Fitting a Helical Minibinder to a Bacillota AAA ATPase

The site on this AAA ATPase from Bacillota posed a mixed chemical problem. Its helices exposed leucine, isoleucine and methionine beside arginine and asparagine, with loops alongside. A binder had to cover the nonpolar surface without stranding the polar groups around it.

Target sequence: MRYSIQGLTLEETADYCTSRLKIAGCMNEVFTPSALTAIHTITGGILRSINNIAIASLMYSTVRKMQVVDEETVYQANIETGI

Starting minibinder, 94 residues: NDNEDEDETKRVEKKLAIKLIVLYDIGKEVLKILYKRKDEKKVDEVEQLLFKVLVSALPFNGKIKDKEKAEELFKEIEEAIEELKELKKKVEKQ

Backbone model:
Amino acid sequence: MRYSIQGLTLEETADYCTSRLKIAGCMNEVFTPSALTAIHTITGGILRSINNIAIASLMYSTVRKMQVVDEETVYQANIETGI
Amino acid sequence: NDNEDEDETKRVEKKLAIKLIVLYDIGKEVLKILYKRKDEKKVDEVEQLLFKVLVSALPFNGKIKDKEKAEELFKEIEEAIEELKELKKKVEKQ
Repeated sequence: MRYSIQGLTLEETADYCTSRLKIAGCMNEVFTPSALTAIHTITGGILRSINNIAIASLMYSTVRKMQVVDEETVYQANIETGI
Repeated sequence: NDNEDEDETKRVEKKLAIKLIVLYDIGKEVLKILYKRKDEKKVDEVEQLLFKVLVSALPFNGKIKDKEKAEELFKEIEEAIEELKELKKKVEKQ
């Protein structure tokens, strides 16, 4: 286990996202494995950034009428939410 | 008339998307304030509310067939929007 101000690993990022979704009441796959990889690539594992992109990706999946968040949706959400 | 059912479905899907965009926008506004205040507990609470509502909406994306379930979801979204608006008012006074 390695926690630093530099960010979570890919595995830790995936575990974190899964935990947040379980707390939200969802036990099904929401982020595909490639979507989780994209989230980690974009955020470097920084927790605040993970939350921001995950929330944006969920919102953008509704615009795209999708029931899961795939890699493309994560990258599109990142573009739309780029500050 | 089968065409009326499809048109109504598209209208409900558009309504869902608009409501979720409004929720997302107010949530981002509140989070900006809370980030500046470094109120990590409230940040977590708002993020969890957003996760909950957005996840609840996923099964309906492109498949809104049950009007009663859609109305229950709309109520949930509207309640979350109002909750965030009230929180925004409170944190703006601080």

All structures and binding effects described here were predicted by computation, and none was measured in a laboratory. Each mutant was built on the current lead, initially the starting design, and compared with it. Residues belong to the binder unless marked as the target's.

The first mutant combined A17S in helix 1 with L54V in helix 2. A17 had grazed target T62, while L54 had packed against target I55, L58 and M59. Predicted affinity was compromised, and both changes were dropped. S17 met target V63, but V54 retained only target L58, suggesting that valine was too short to span the nonpolar patch.

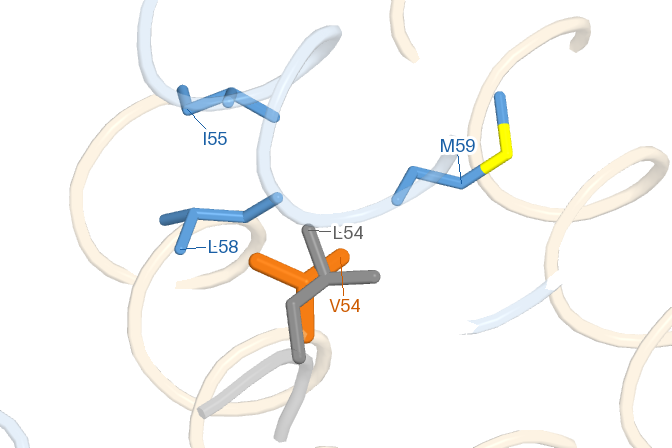
L54V beside target I55, L58 and M59, with the old side chain gray, the new one orange and target residues blue. The close-ups each come from a single predicted structure, whose polar contacts are dashed; the text goes by what most predictions agree on, which may be fewer bonds.

L20T and D44E came next. L20 had rested on target T62, and D44 had held target R20 by a salt bridge and a backbone hydrogen bond. The computed outcome was positive for binding, and this mutant became the current lead. E44 kept only the salt bridge, while T20 touched both target M59 and T62. The compact threonine may have fitted better, although neither change was tested alone.

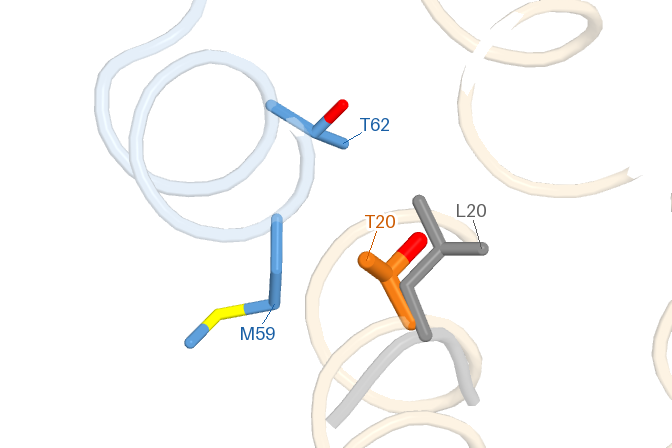
L20T with target M59 and T62.

L58F and N61R altered the end of helix 2. L58 had touched target L58 and S61, while N61 had lain against target T62, K65 and M66. No change in affinity was predicted, so the lead stood. F58 reached target V30, V68 and V69, and R61 preserved a hydrogen bond to the target M66 backbone. V55 lost target L58, perhaps offsetting the added packing.

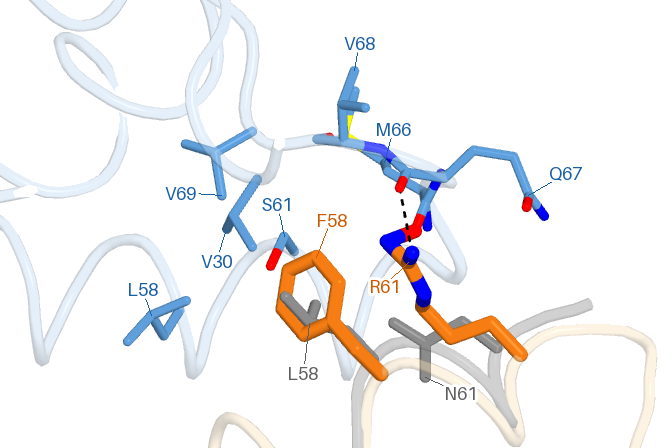
L58F and N61R among target V30, L58, S61, M66, Q67, V68 and V69.

Y35R was paired with E47D. Y35 had packed on target R48 and hydrogen-bonded to target N52, while E47 had bonded to target N51 and touched target I55. Predicted affinity was unaltered, and neither was kept. R35 retained both contacts despite facing a like charge, and D47 formed a salt bridge with target R20, possibly in compensation.

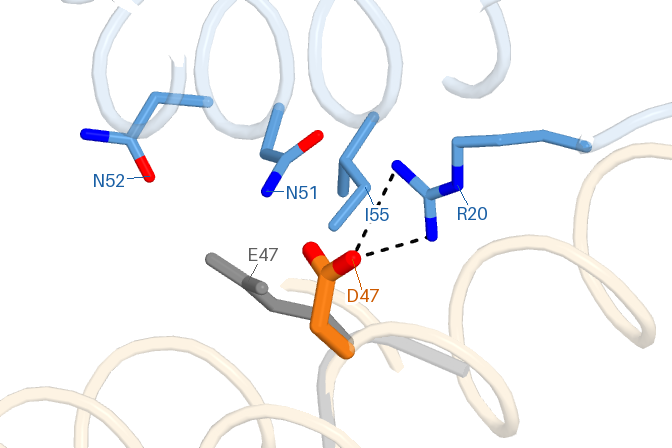
E47D near target R20, N51, N52 and I55.

E47W and N61H replaced the residues that hydrogen-bonded to target N51 and the target M66 backbone, respectively. The computed result was flat for binding, and the lead remained. W47 lay across target N51, N52 and I55, while H61 bonded to the target T62 backbone. Each apparently traded one interaction for another of similar value.

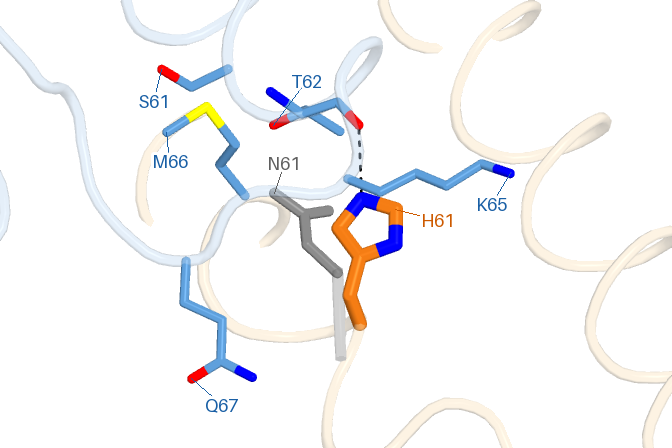
N61H beside target S61, T62, K65, M66 and Q67.

E44G and F51A shortened two side chains. E44 had paired with target R20, and F51 had contacted target R20, N51, A54, I55 and L58. A loss of affinity was predicted, and the mutant was discarded. Both new residues scarcely reached the target. Removing the broadly packed ring was the likelier cause, though glycine can also weaken a helix.

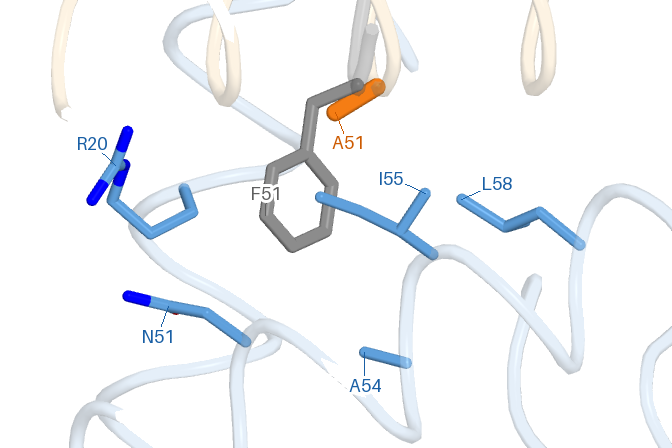
F51A facing target R20, N51, A54, I55 and L58.

L16V accompanied another E47D change. L16 had leaned on target T62, and E47 on target N51 and I55. Modelled affinity stayed level, and the lead was retained. V16 made no stable contact, whereas D47 bonded to target N51 and this time paired with target R48. An acid here apparently had a choice of arginines.

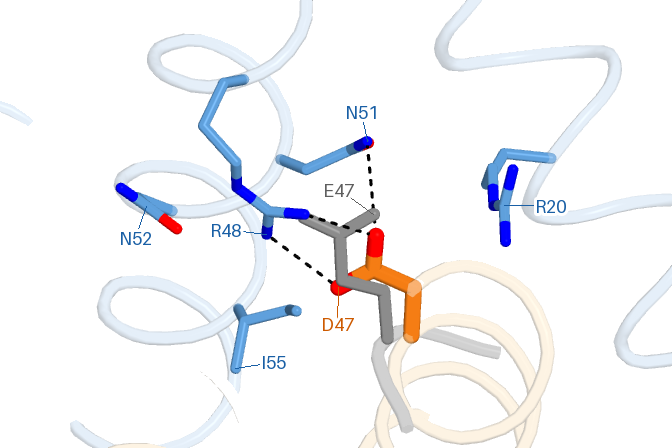
E47D with target R20, R48, N51, N52 and I55.

V55I and P59R were then introduced together. V55 had packed against target C26 and L58, while P59 had only brushed target Q67. The computed effect on binding was positive, and both changes passed into a new lead. I55 additionally reached target L21, R59 hydrogen-bonded to the target E29 backbone, and L58 gained a backbone hydrogen bond with target T62. Isoleucine's extra carbon plausibly filled nonpolar space, and replacing proline may have eased the helix.

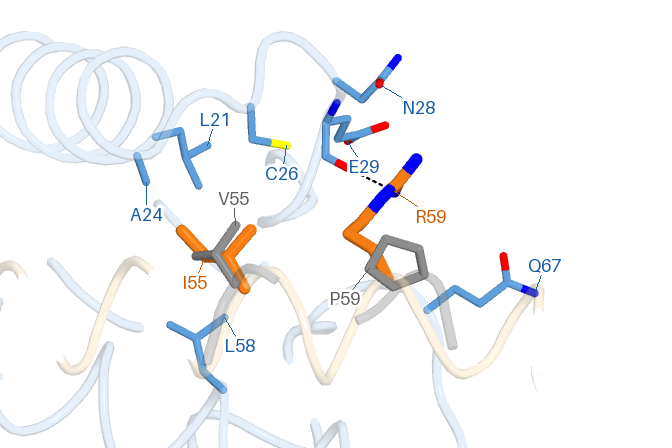
V55I and P59R among target L21, A24, C26, N28, E29, L58 and Q67.

L16V was next combined with R59M, at the positions contacting target T62 and the target E29 backbone. No shift in affinity was predicted, and neither change was adopted. V16 hardly touched target T62, and M59 settled on target C26, so packing may have substituted for the hydrogen bond.

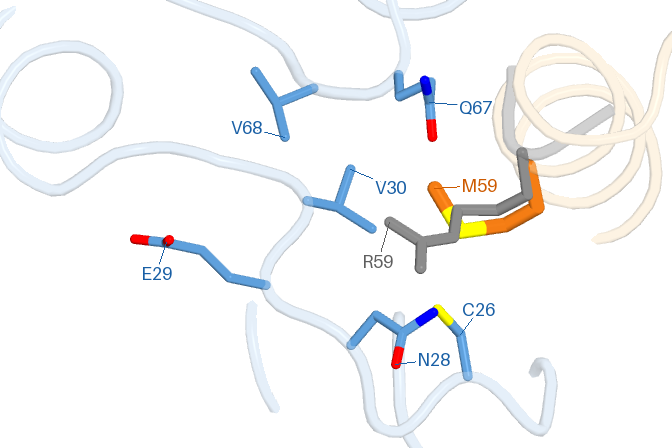
R59M near target C26, N28, E29, V30, Q67 and V68.

Another mutant joined K52R to R59M. K52 had skimmed target A24, and R59 had bonded to target E29. Predicted affinity was unchanged, as was the lead. R52 stayed marginal, and M59 now only grazed target N28, V30 and Q67. The arginine's hydrogen bond therefore seemed dispensable even without replacement packing.

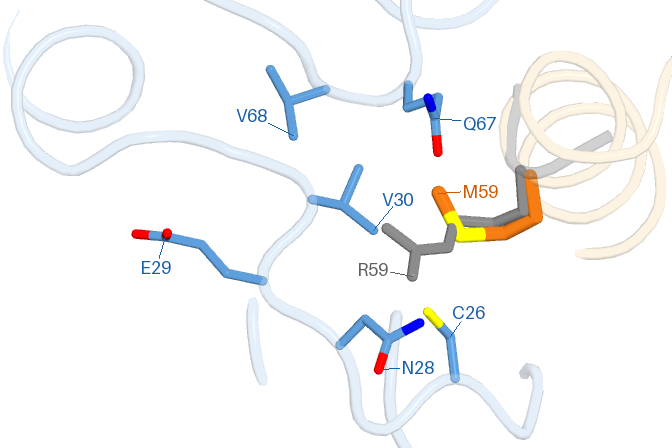
R59M alongside target C26, N28, E29, V30, Q67 and V68.

E13V and E44P replaced acids that had formed salt bridges with target K65 and R20, respectively. Against the current lead, computed binding was flat, and both were set aside. V13 still touched target K65, while P44 had no lasting contact. These bridges probably contributed little, as is common when water competes for exposed charges.

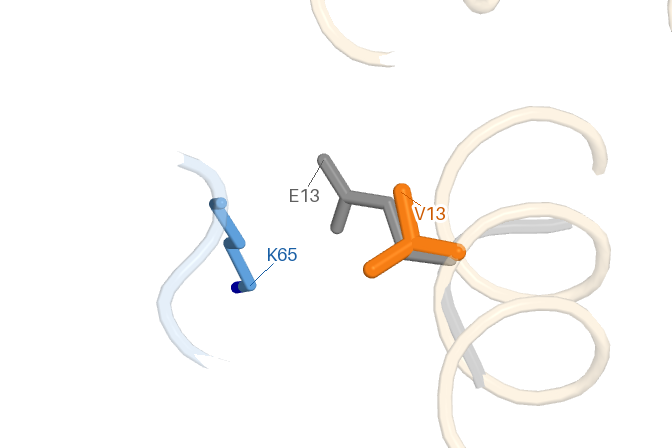
E13V next to target K65.

L54Y and I55T changed adjacent residues. L54 had covered target I55, L58 and M59, and binder I55 had covered target L21, C26 and L58. The prediction was a large loss of affinity, and the lead was kept. Y54 held the same partners, but T55 lost target L58, and T20 lost target M59 and T62. Hydroxyl groups on this nonpolar surface may have been costly to bury, though the blame could not be divided.

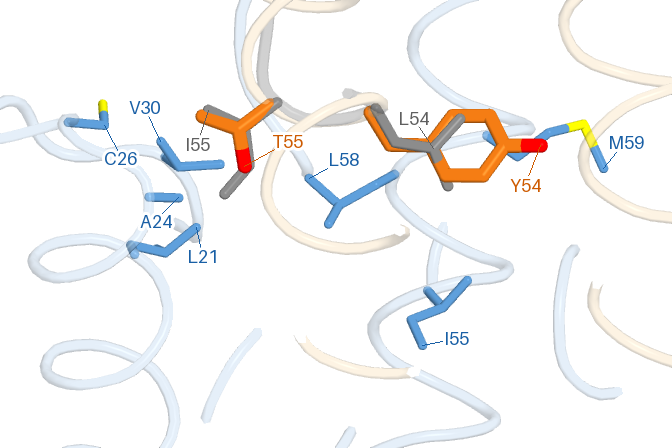
L54Y and I55T against target L21, A24, C26, V30, I55, L58 and M59.

Y24S was tested with E40Q. Y24 had spread over target I55, A56 and M59, and E40 had paired with target R48. Predicted affinity was impaired, and neither change survived. S24 reached only target M59, and Q40 made no steady contact. Lost aromatic coverage was a likely cause, possibly compounded by the missing charge.

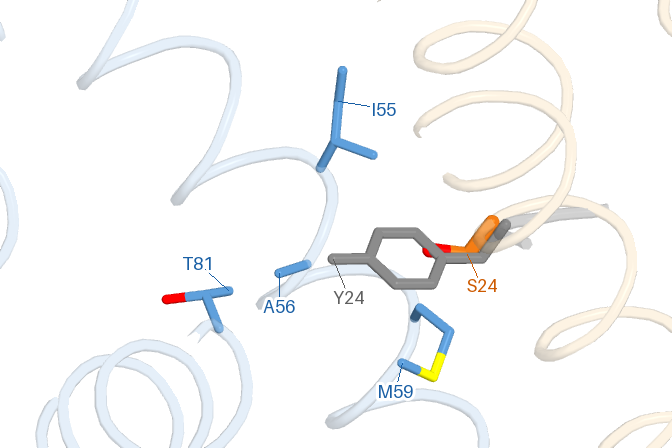
Y24S opposite target I55, A56, M59 and T81.

E13R and L54F replaced the salt-bridge partner of target K65 and the leucine on target I55, L58 and M59. The computed outcome was neutral for binding, leaving the lead in place. R13 put a like charge beside target K65, while F54 kept all of leucine's partners. Position 54 thus seemed to accept a ring, which pointed to tyrosine's hydroxyl or I55T as the earlier difficulty.

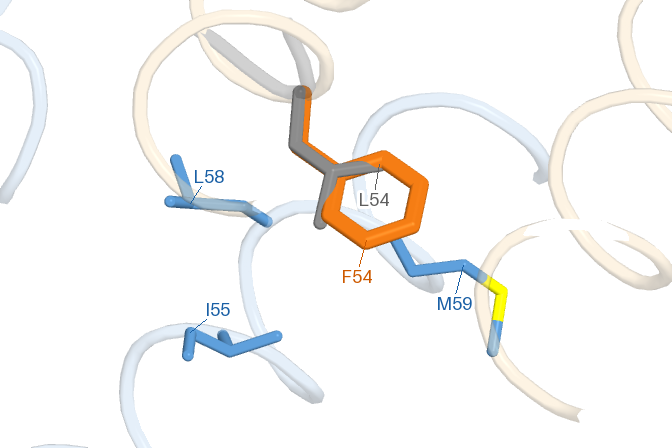
L54F with target I55, L58 and M59.

Q48W and F51Y followed. Q48 had hydrogen-bonded to target R20 and packed on target I23, while F51 had stretched from target R20 to L58. Affinity was predicted to fall, and the pair was rejected. W48 barely met target R20, and Y51 lost that arginine while bonding to target N51. The new bond apparently did not repay the contacts surrendered.

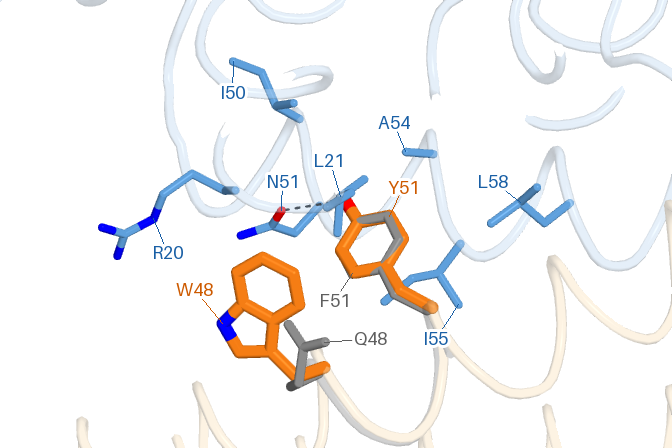
Q48W and F51Y among target R20, L21, I50, N51, A54, I55 and L58.

A17I was combined with E44K. In the current lead, A17 had touched target V63, and E44 had paired with target R20. Modelled affinity was unaltered, and the lead carried on. I17 still touched only target V63, and K44 made no persistent contact, again suggesting that this salt bridge was optional.

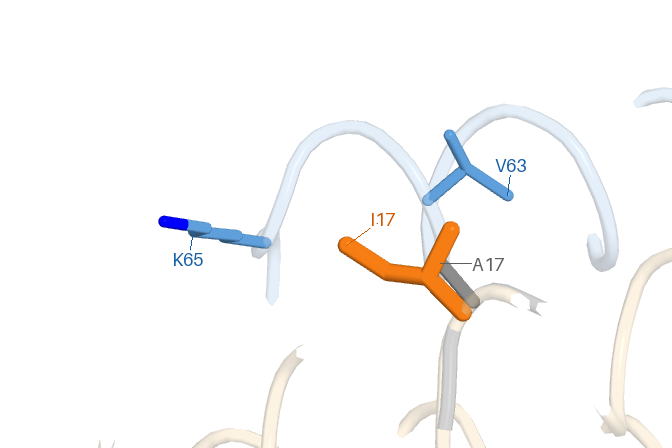
A17I near target V63 and K65.

Y35E and Q48L replaced the tyrosine contacting target R48 and N52 and the glutamine contacting target R20 and I23. The computed result was negative for binding, and neither was retained. E35 gained a salt bridge with target R48 and L48 packed on target R20 and I23, but the hydrogen bonds to target N52 and R20 disappeared. Either loss may have mattered.

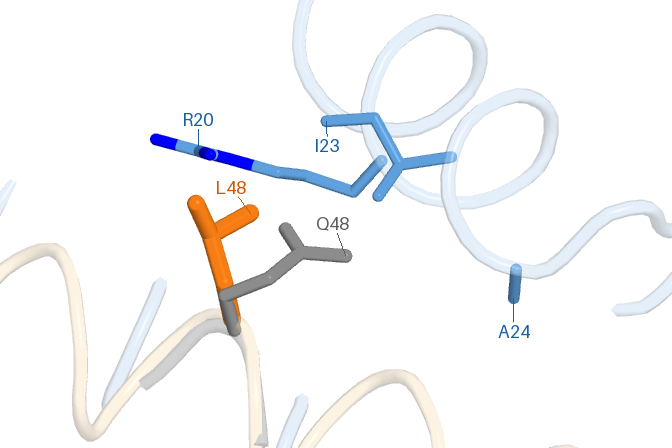
Q48L beside target R20, I23 and A24.

The best design carried L20T, D44E, V55I and P59R. It was predicted to bind far better than the start, with a confidently modelled interface.

Final sequence: NDNEDEDETKRVEKKLAIKTIVLYDIGKEVLKILYKRKDEKKVEEVEQLLFKVLISALRFNGKIKDKEKAEELFKEIEEAIEELKELKKKVEKQ

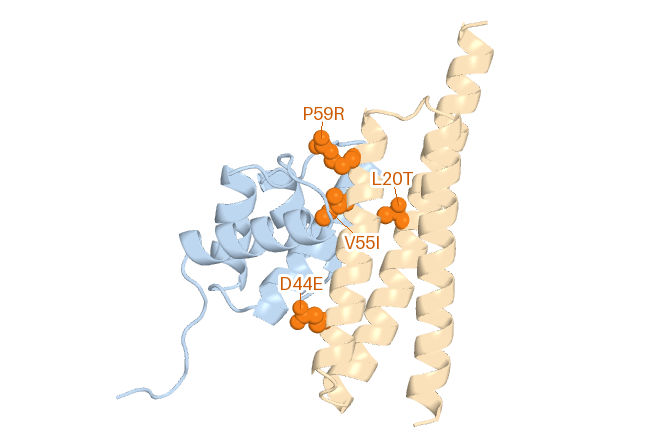
The final complex, with the target pale blue, the binder pale orange and side chains that differ from the start as orange spheres.

The predictions favored thorough coverage of target I55, L58 and M59, extending to target L21 and C26. That called for aromatic Y24 and F51, leucine or phenylalanine at 54, and isoleucine at 55, supported by compact T20. At the polar border, they favored keeping glutamine at 48 for target R20 and a hydrogen-bonding side chain at 35 that reached target N52. Positions 13, 16, 44, 47, 59 and 61 tolerated substitution, and the salt bridges at 13 and 44 appeared expendable. Because changes came in pairs, these individual assignments remained inferences. What the predictions most consistently disfavored was shrinking the central side chains or adding hydroxyl groups at 51, 54 and 55.